Engineer: The target is an OB-fold nucleic acid binding protein of the tRNA/helicase type, from Parvarchaeum: MDYTYFMLPLSILNNAEKNNDSGGSFIVYKSNNIYRMHLVGSIAAIEINPETKGGYLILDDTFSTILVHFQSSMFRDIETFKKGDLIEILGNIDIYNDTITLSMTNIKKITLSRYCFNKIESIKNLISLNKDGI

The starting binder is a nanobody: QVQLVESGGGSVQAGGSLRLSCAASGVIGGLIVMGWFRQAPGKQREFVAAIFSSGSTGYYADSVKGRFTITRDNAKNTMYLQMDSLKPEDTAVYYCNAYERIDGDPFQQYWGQGTQVTVSS

Where do they meet?

Analyst: Mostly on the target's strands. The binder's CDR2 covers target A45 to E47 and reaches K83, while CDR3 lies across target Y56, L67, H69 and the stretch from Y96 to T101. CDR1 touches target Y56, and the framework meets target A44, F63, T65 and K83. Numbering is sequential along each chain, with no antibody scheme. All structures and outcomes here are computed, and none has been measured.

Engineer: Each round builds on the running best. What does I32R/F52Y/Y99Q/D105S do?

Analyst: Predicted binding is far weaker. Binder I32 and F52 originally rest against target Y56, and binder Y99 against target L67, T99 and T101, while D105 has no steady partner. The variant has no reliable placement. More polar side chains may spoil that packing, but no single edit can be blamed.

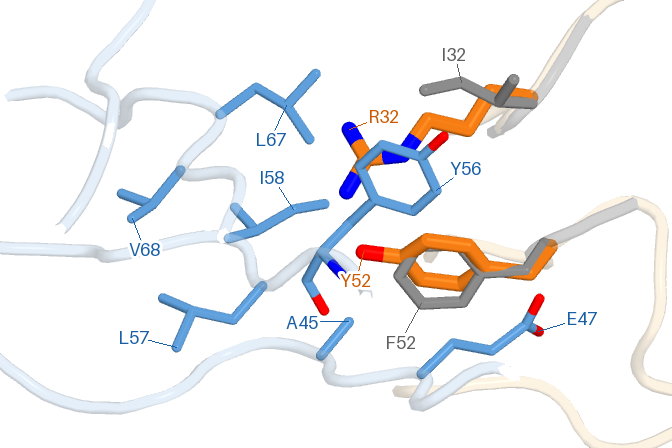
F52Y and I32R are laid onto the earlier pose, old side chains gray and new ones orange, with target residues including A45, E47 and Y56 in blue. Only one of the repeated predictions is pictured each time, with dashes for its possible hydrogen bonds; only those that persist from model to model count as bonds in the text.

Engineer: And I102F alone, in CDR3?

Analyst: It comes out far behind in the prediction. Binder I102 has no steady contact to lose, yet the pose becomes uncertain, so the contacts don't explain this result.

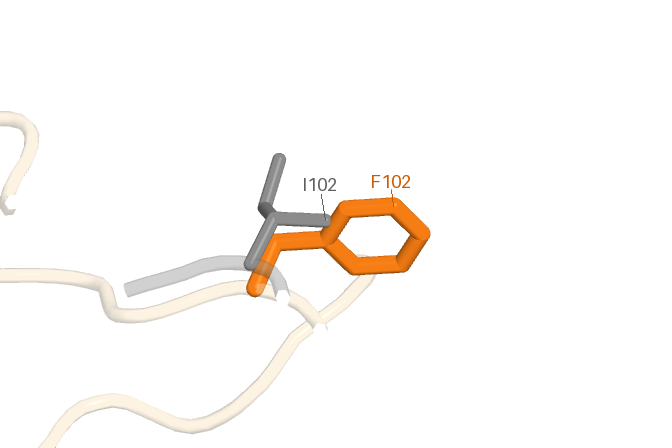
I102F is shown with no target residue close enough to draw.

Engineer: What about Y99M, in the same loop?

Analyst: Predicted binding is much weaker. The tyrosine lies over target L67, T99 and T101, and with methionine no clear binding mode emerges. A flexible chain probably cannot replace a broad ring on this strand surface.

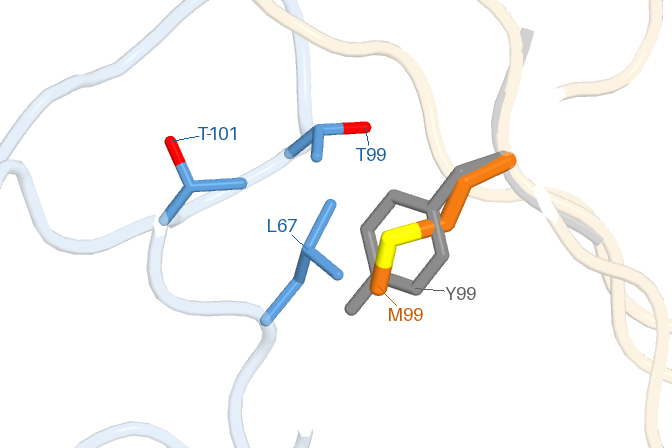
Y99M is laid onto the earlier pose beside target L67, T99 and T101.

Engineer: How does F52T/S54P/Y99P/F107Y fare?

Analyst: It falls far behind in the prediction, with no dependable pose. The edits remove the rings at binder 52 and 99 and the serine hydroxyl that can hydrogen-bond to target E47. The prolines may also distort the backbone, and the effect of F107Y cannot be separated.

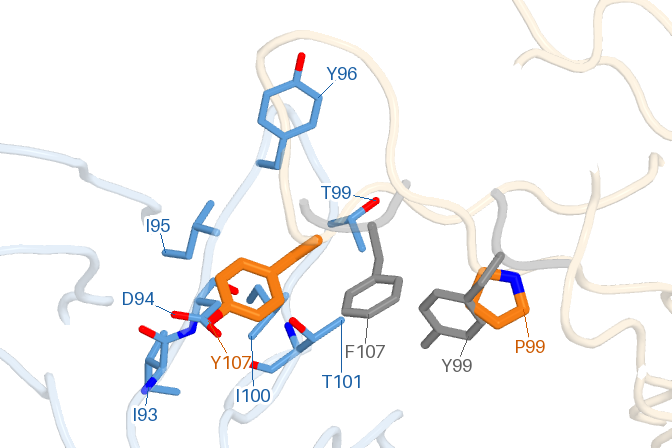
F107Y and Y99P are overlaid on the earlier pose near target D94, Y96, T99 and T101.

Engineer: Next is S53N/Y59L/R101F/Q109S, across CDR2 and CDR3.

Analyst: Predicted binding is far weaker. In the running best, binder Y59 hydrogen-bonds to the backbone of target I46, and binder R101 to target Y56. Leucine and phenylalanine side chains cannot make those bonds, which may contribute, though the variant's position is too uncertain to tell.

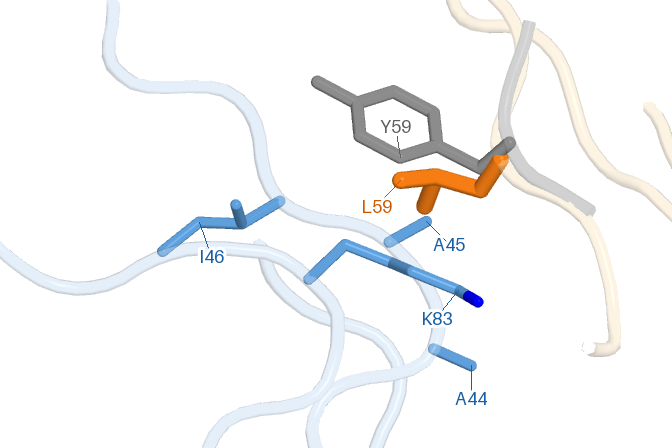
Y59L is set on the earlier pose beside target A44, A45, I46 and K83.

Engineer: What happens with I32V/P106L/F107I/Q108Y?

Analyst: It comes out behind in the prediction. Binder V32 still touches target Y56, and binder L106 still meets target Y96. Isoleucine at 107 keeps target Y56 but loses L67, H69 and T101, while tyrosine at 108 trades a hydrogen bond to target N97 for packing. Either loss could matter.

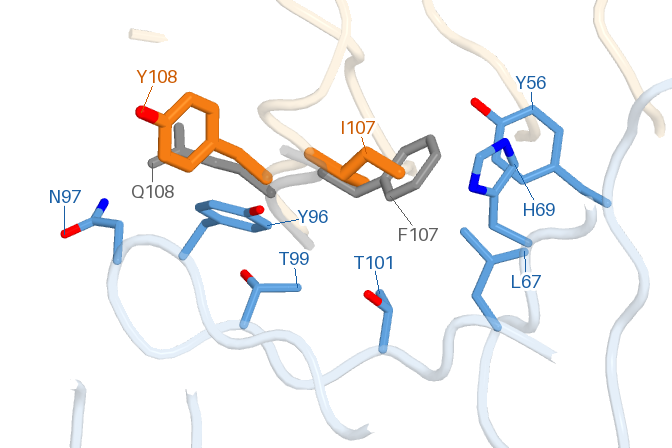
F107I and Q108Y appear with target Y56, L67, H69, Y96 and N97.

Engineer: And I32L/F52Q/Y59F/F107W?

Analyst: Binding is predicted to be much weaker, and the nanobody has no settled position. Glutamine replaces the ring covering target A45 to E47, Y59F removes the hydroxyl suited to bonding with target I46, and tryptophan needs more room at binder 107. These are candidate causes only.

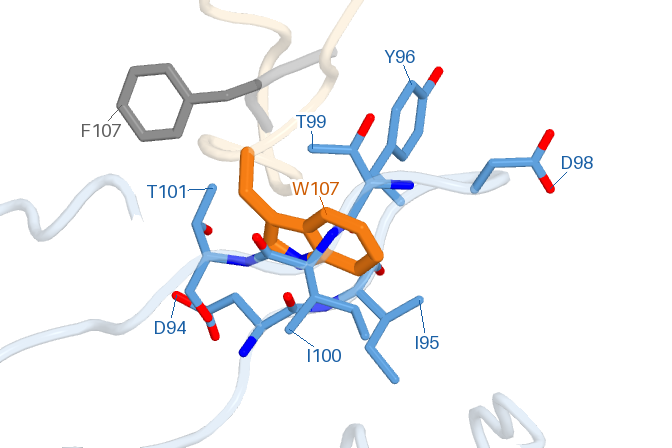
F107W is placed on the earlier pose near target D94, Y96, T99 and T101.

Engineer: What does V33Y/Y59M/P106L/F107M give?

Analyst: Weaker predicted binding. Binder Y33 now leans on target I58, and CDR3 gains contacts with target H69, Q71 and Y96 through I102 and D105. However, methionine at 59 loses target K83 and the bond to I46, and methionine at 107 retains only target Y56. The gains apparently fail to make up for the lost rings.

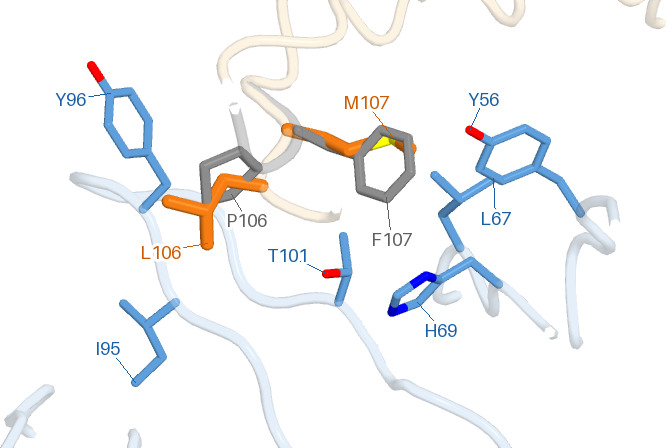
F107M and P106L are shown with target Y56, L67, H69 and Y96.

Engineer: How about F52N/Y99M/P106L/F107W?

Analyst: It lands far behind in the prediction, without a trustworthy pose. Y99M already does that alone, so losing the ring over target L67 may be enough, and little can be learned about the other edits.

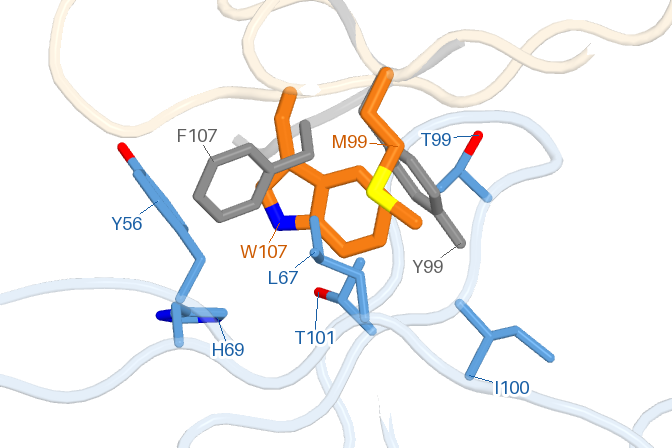
F107W and Y99M are laid onto the earlier pose by target Y56, L67, H69 and T99.

Engineer: What about P106G alone, in CDR3?

Analyst: Predicted binding is far stronger, and this becomes the running best. Proline rests against target Y96, which glycine only grazes. In exchange, binder I102 settles against that tyrosine and binder Q108 adds a hydrogen bond to target T99. Glycine's backbone freedom probably lets the loop seat its other residues better.

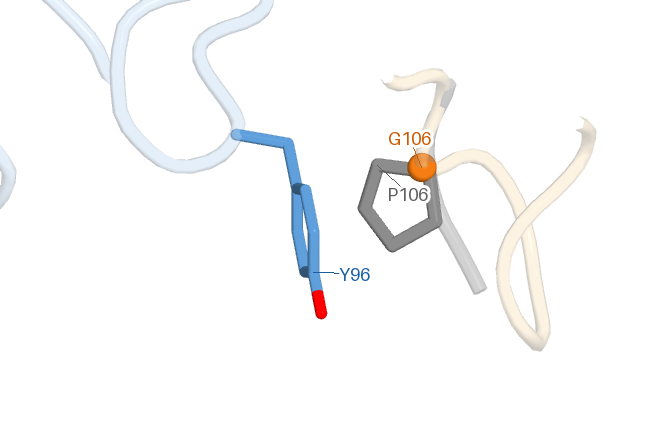
P106G is shown beside target Y96.

Engineer: With G106 carried forward, what does S53G/Y59W/G106T/F107R do?

Analyst: It comes out far behind in the prediction and cannot be placed reliably. It gives up the glycine, changes the tyrosine bonded to target I46, and puts a charge where phenylalanine meets target Y56 and L67. Any of these could hurt.

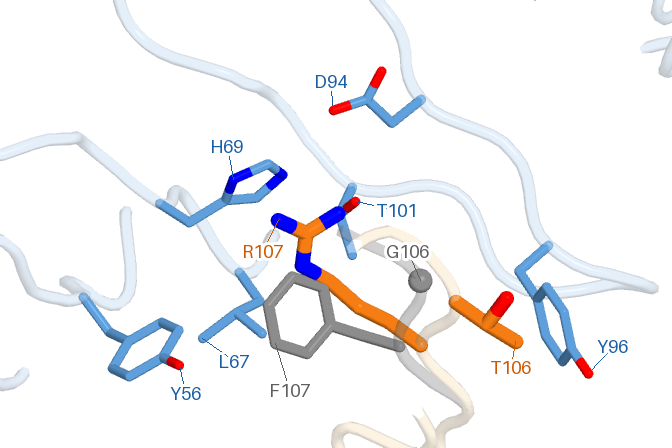
F107R and G106T are overlaid on the earlier pose near target Y56, L67, H69 and Y96.

Engineer: And F52M/S53F/S54G/Y59I, all in CDR2?

Analyst: Predicted binding is much weaker, with the pose in doubt. The original loop presses aromatic rings against target A45 and hydrogen-bonds to target I46 and E47. The replacements probably cannot reproduce that combination.

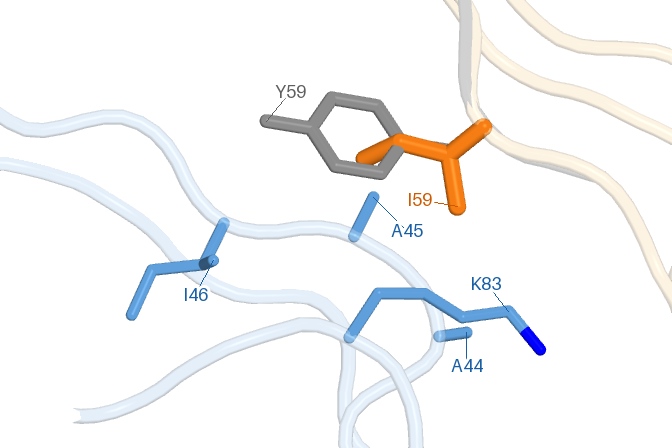
Y59I is set on the earlier pose with target A44, A45, I46 and K83.

Engineer: What does Y59I do by itself?

Analyst: It also falls far behind in the prediction, with no clear placement. Tyrosine lies against target A45 and K83 while reaching the backbone of I46. Isoleucine is shorter and has no hydroxyl, which suggests that hydrophobicity alone is insufficient here.

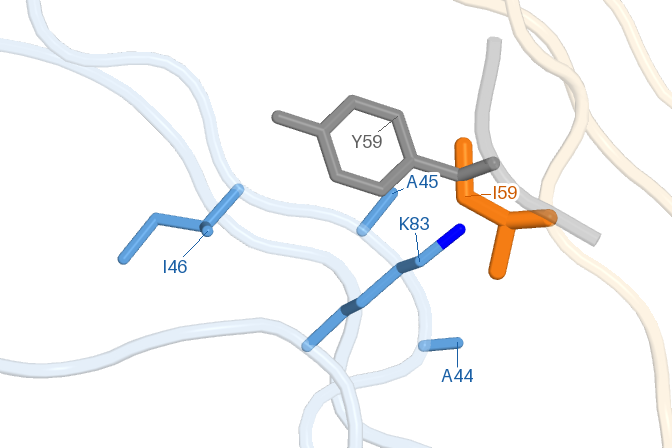
Y59I appears beside target A44, A45, I46 and K83.

Engineer: How does F52L/Y99F/R101Y/F107K compare?

Analyst: Its predicted binding is far weaker, and its pose is unresolved. Binder 52 and 107 both lose rings that touch target Y56, and lysine may sit poorly against target L67. This round cannot show whether the milder Y99F is tolerated.

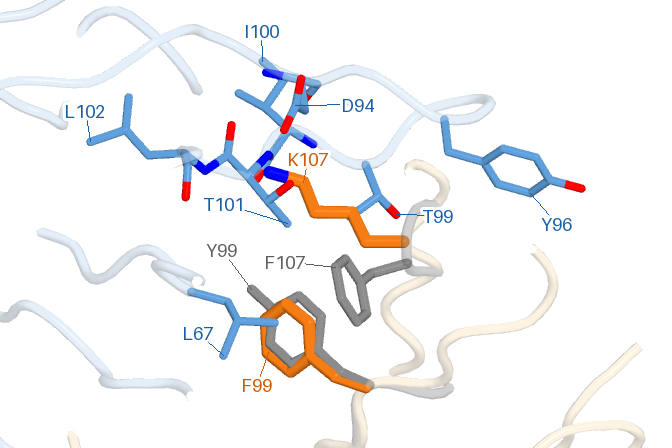
F107K and Y99F are placed on the earlier pose near target L67, Y96, T99 and T101.

Engineer: What about I32L alone, in CDR1?

Analyst: It comes out far behind in the prediction. Leucine touches target Y56 and L67 just as isoleucine does in the running best, but binder F107 loses target H69. The different branching may nudge that ring, though the visible change is small for so large a drop.

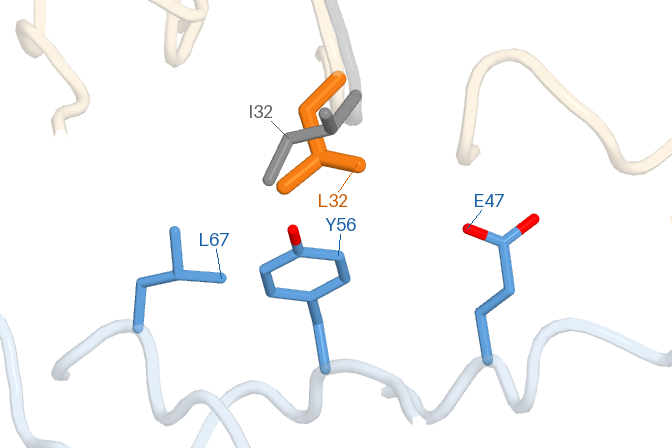
I32L is shown with target E47, Y56 and L67.

Engineer: And A50Y, in CDR2?

Analyst: Predicted binding is weaker. Alanine only brushes target A45 and I58, whereas tyrosine presses on I58. The added contact doesn't explain the decline, although the ring may be too bulky for the space.

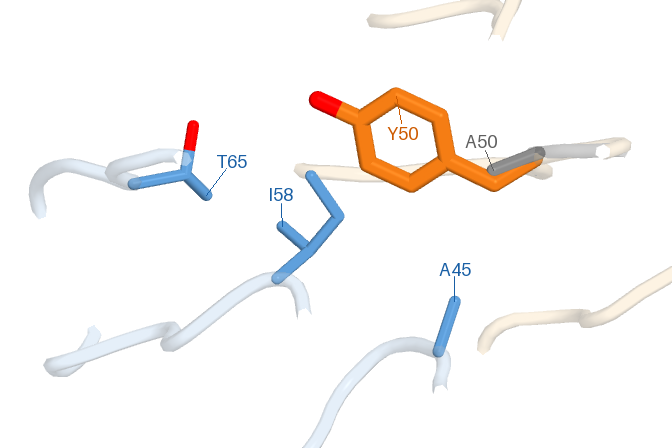
A50Y appears with target A45, I58 and T65.

Engineer: What does Q109T do in CDR3?

Analyst: It drops far behind in the prediction, leaving no reliable pose. Glutamine lies against target T99 and hydrogen-bonds to it through the binder's backbone. Threonine could keep that bond in principle, so its short, branched side chain may be what disturbs the fit.

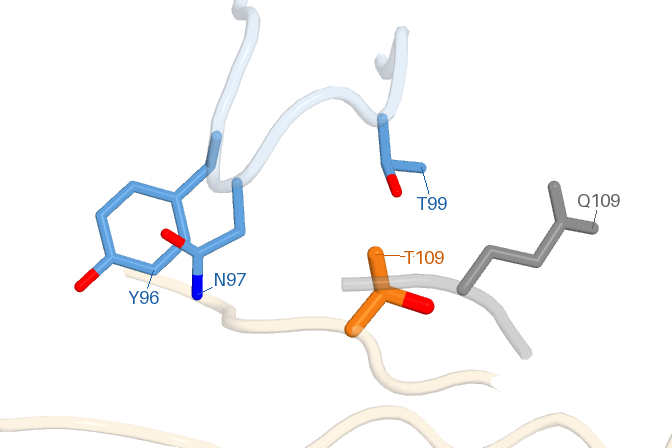
Q109T is shown near target Y96, N97 and T99.

Engineer: How does I32V/T57K/D103P/F107Y fare?

Analyst: Predicted binding is stronger, making this the running best. Tyrosine at 107 keeps the packing against target Y56, L67 and H69, loses T101, and adds a hydrogen bond to Y56. Valine at 32 keeps target Y56 but loses L67. Binder 57 and 103 have no steady contacts before or after. The new bond is a plausible cause, but no variant isolates it.

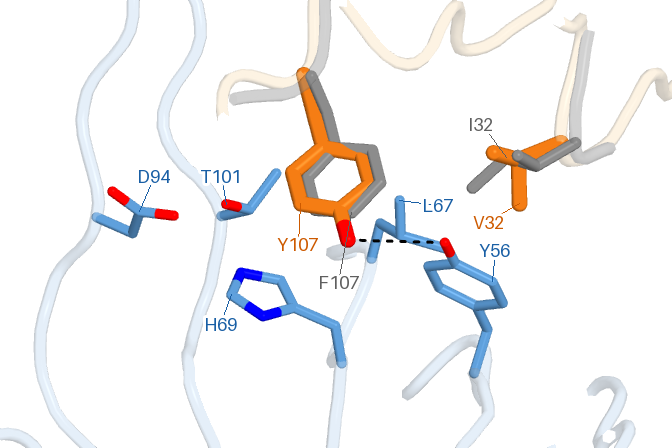
F107Y and I32V appear with target Y56, L67, H69, D94 and T101.

Engineer: Which design is best overall?

Analyst: The one carrying I32V/T57K/D103P/P106G/F107Y, which has a confidently modelled interface and far stronger predicted binding than the start: QVQLVESGGGSVQAGGSLRLSCAASGVIGGLVVMGWFRQAPGKQREFVAAIFSSGSKGYYADSVKGRFTITRDNAKNTMYLQMDSLKPEDTAVYYCNAYERIPGDGYQQYWGQGTQVTVSS

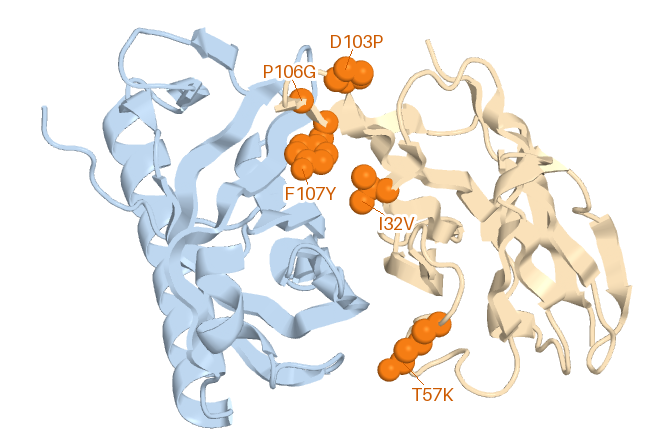
The whole final complex shows the target in pale blue and the binder in pale orange, with side chains that differ from the start as orange spheres.

Engineer: So what does this target want from a binder?

Analyst: The predictions favor aromatic rings laid across its strands, supported by hydrogen bonds. Binder F52 covers target A45 to E47, binder Y59 bonds to target I46, binder Y99 covers target L67, T99 and T101, and phenylalanine or tyrosine at binder 107 spans target Y56, L67 and H69. Single edits support the tyrosines at 59 and 99, while the case for 52 and 107 rests on combined edits.

They also favor glycine at binder 106, isoleucine at 102 beside target Y96, glutamines at 108 and 109 along target N97 and T99, and isoleucine or valine at 32. The framework contacts, including the salt bridge from binder D62 to target K83, persist but are untested. The predictions argue against swapping the rings for aliphatic or charged side chains, adding bulk at binder 50, and assuming that a conservative edit such as I32L or Q109T is harmless.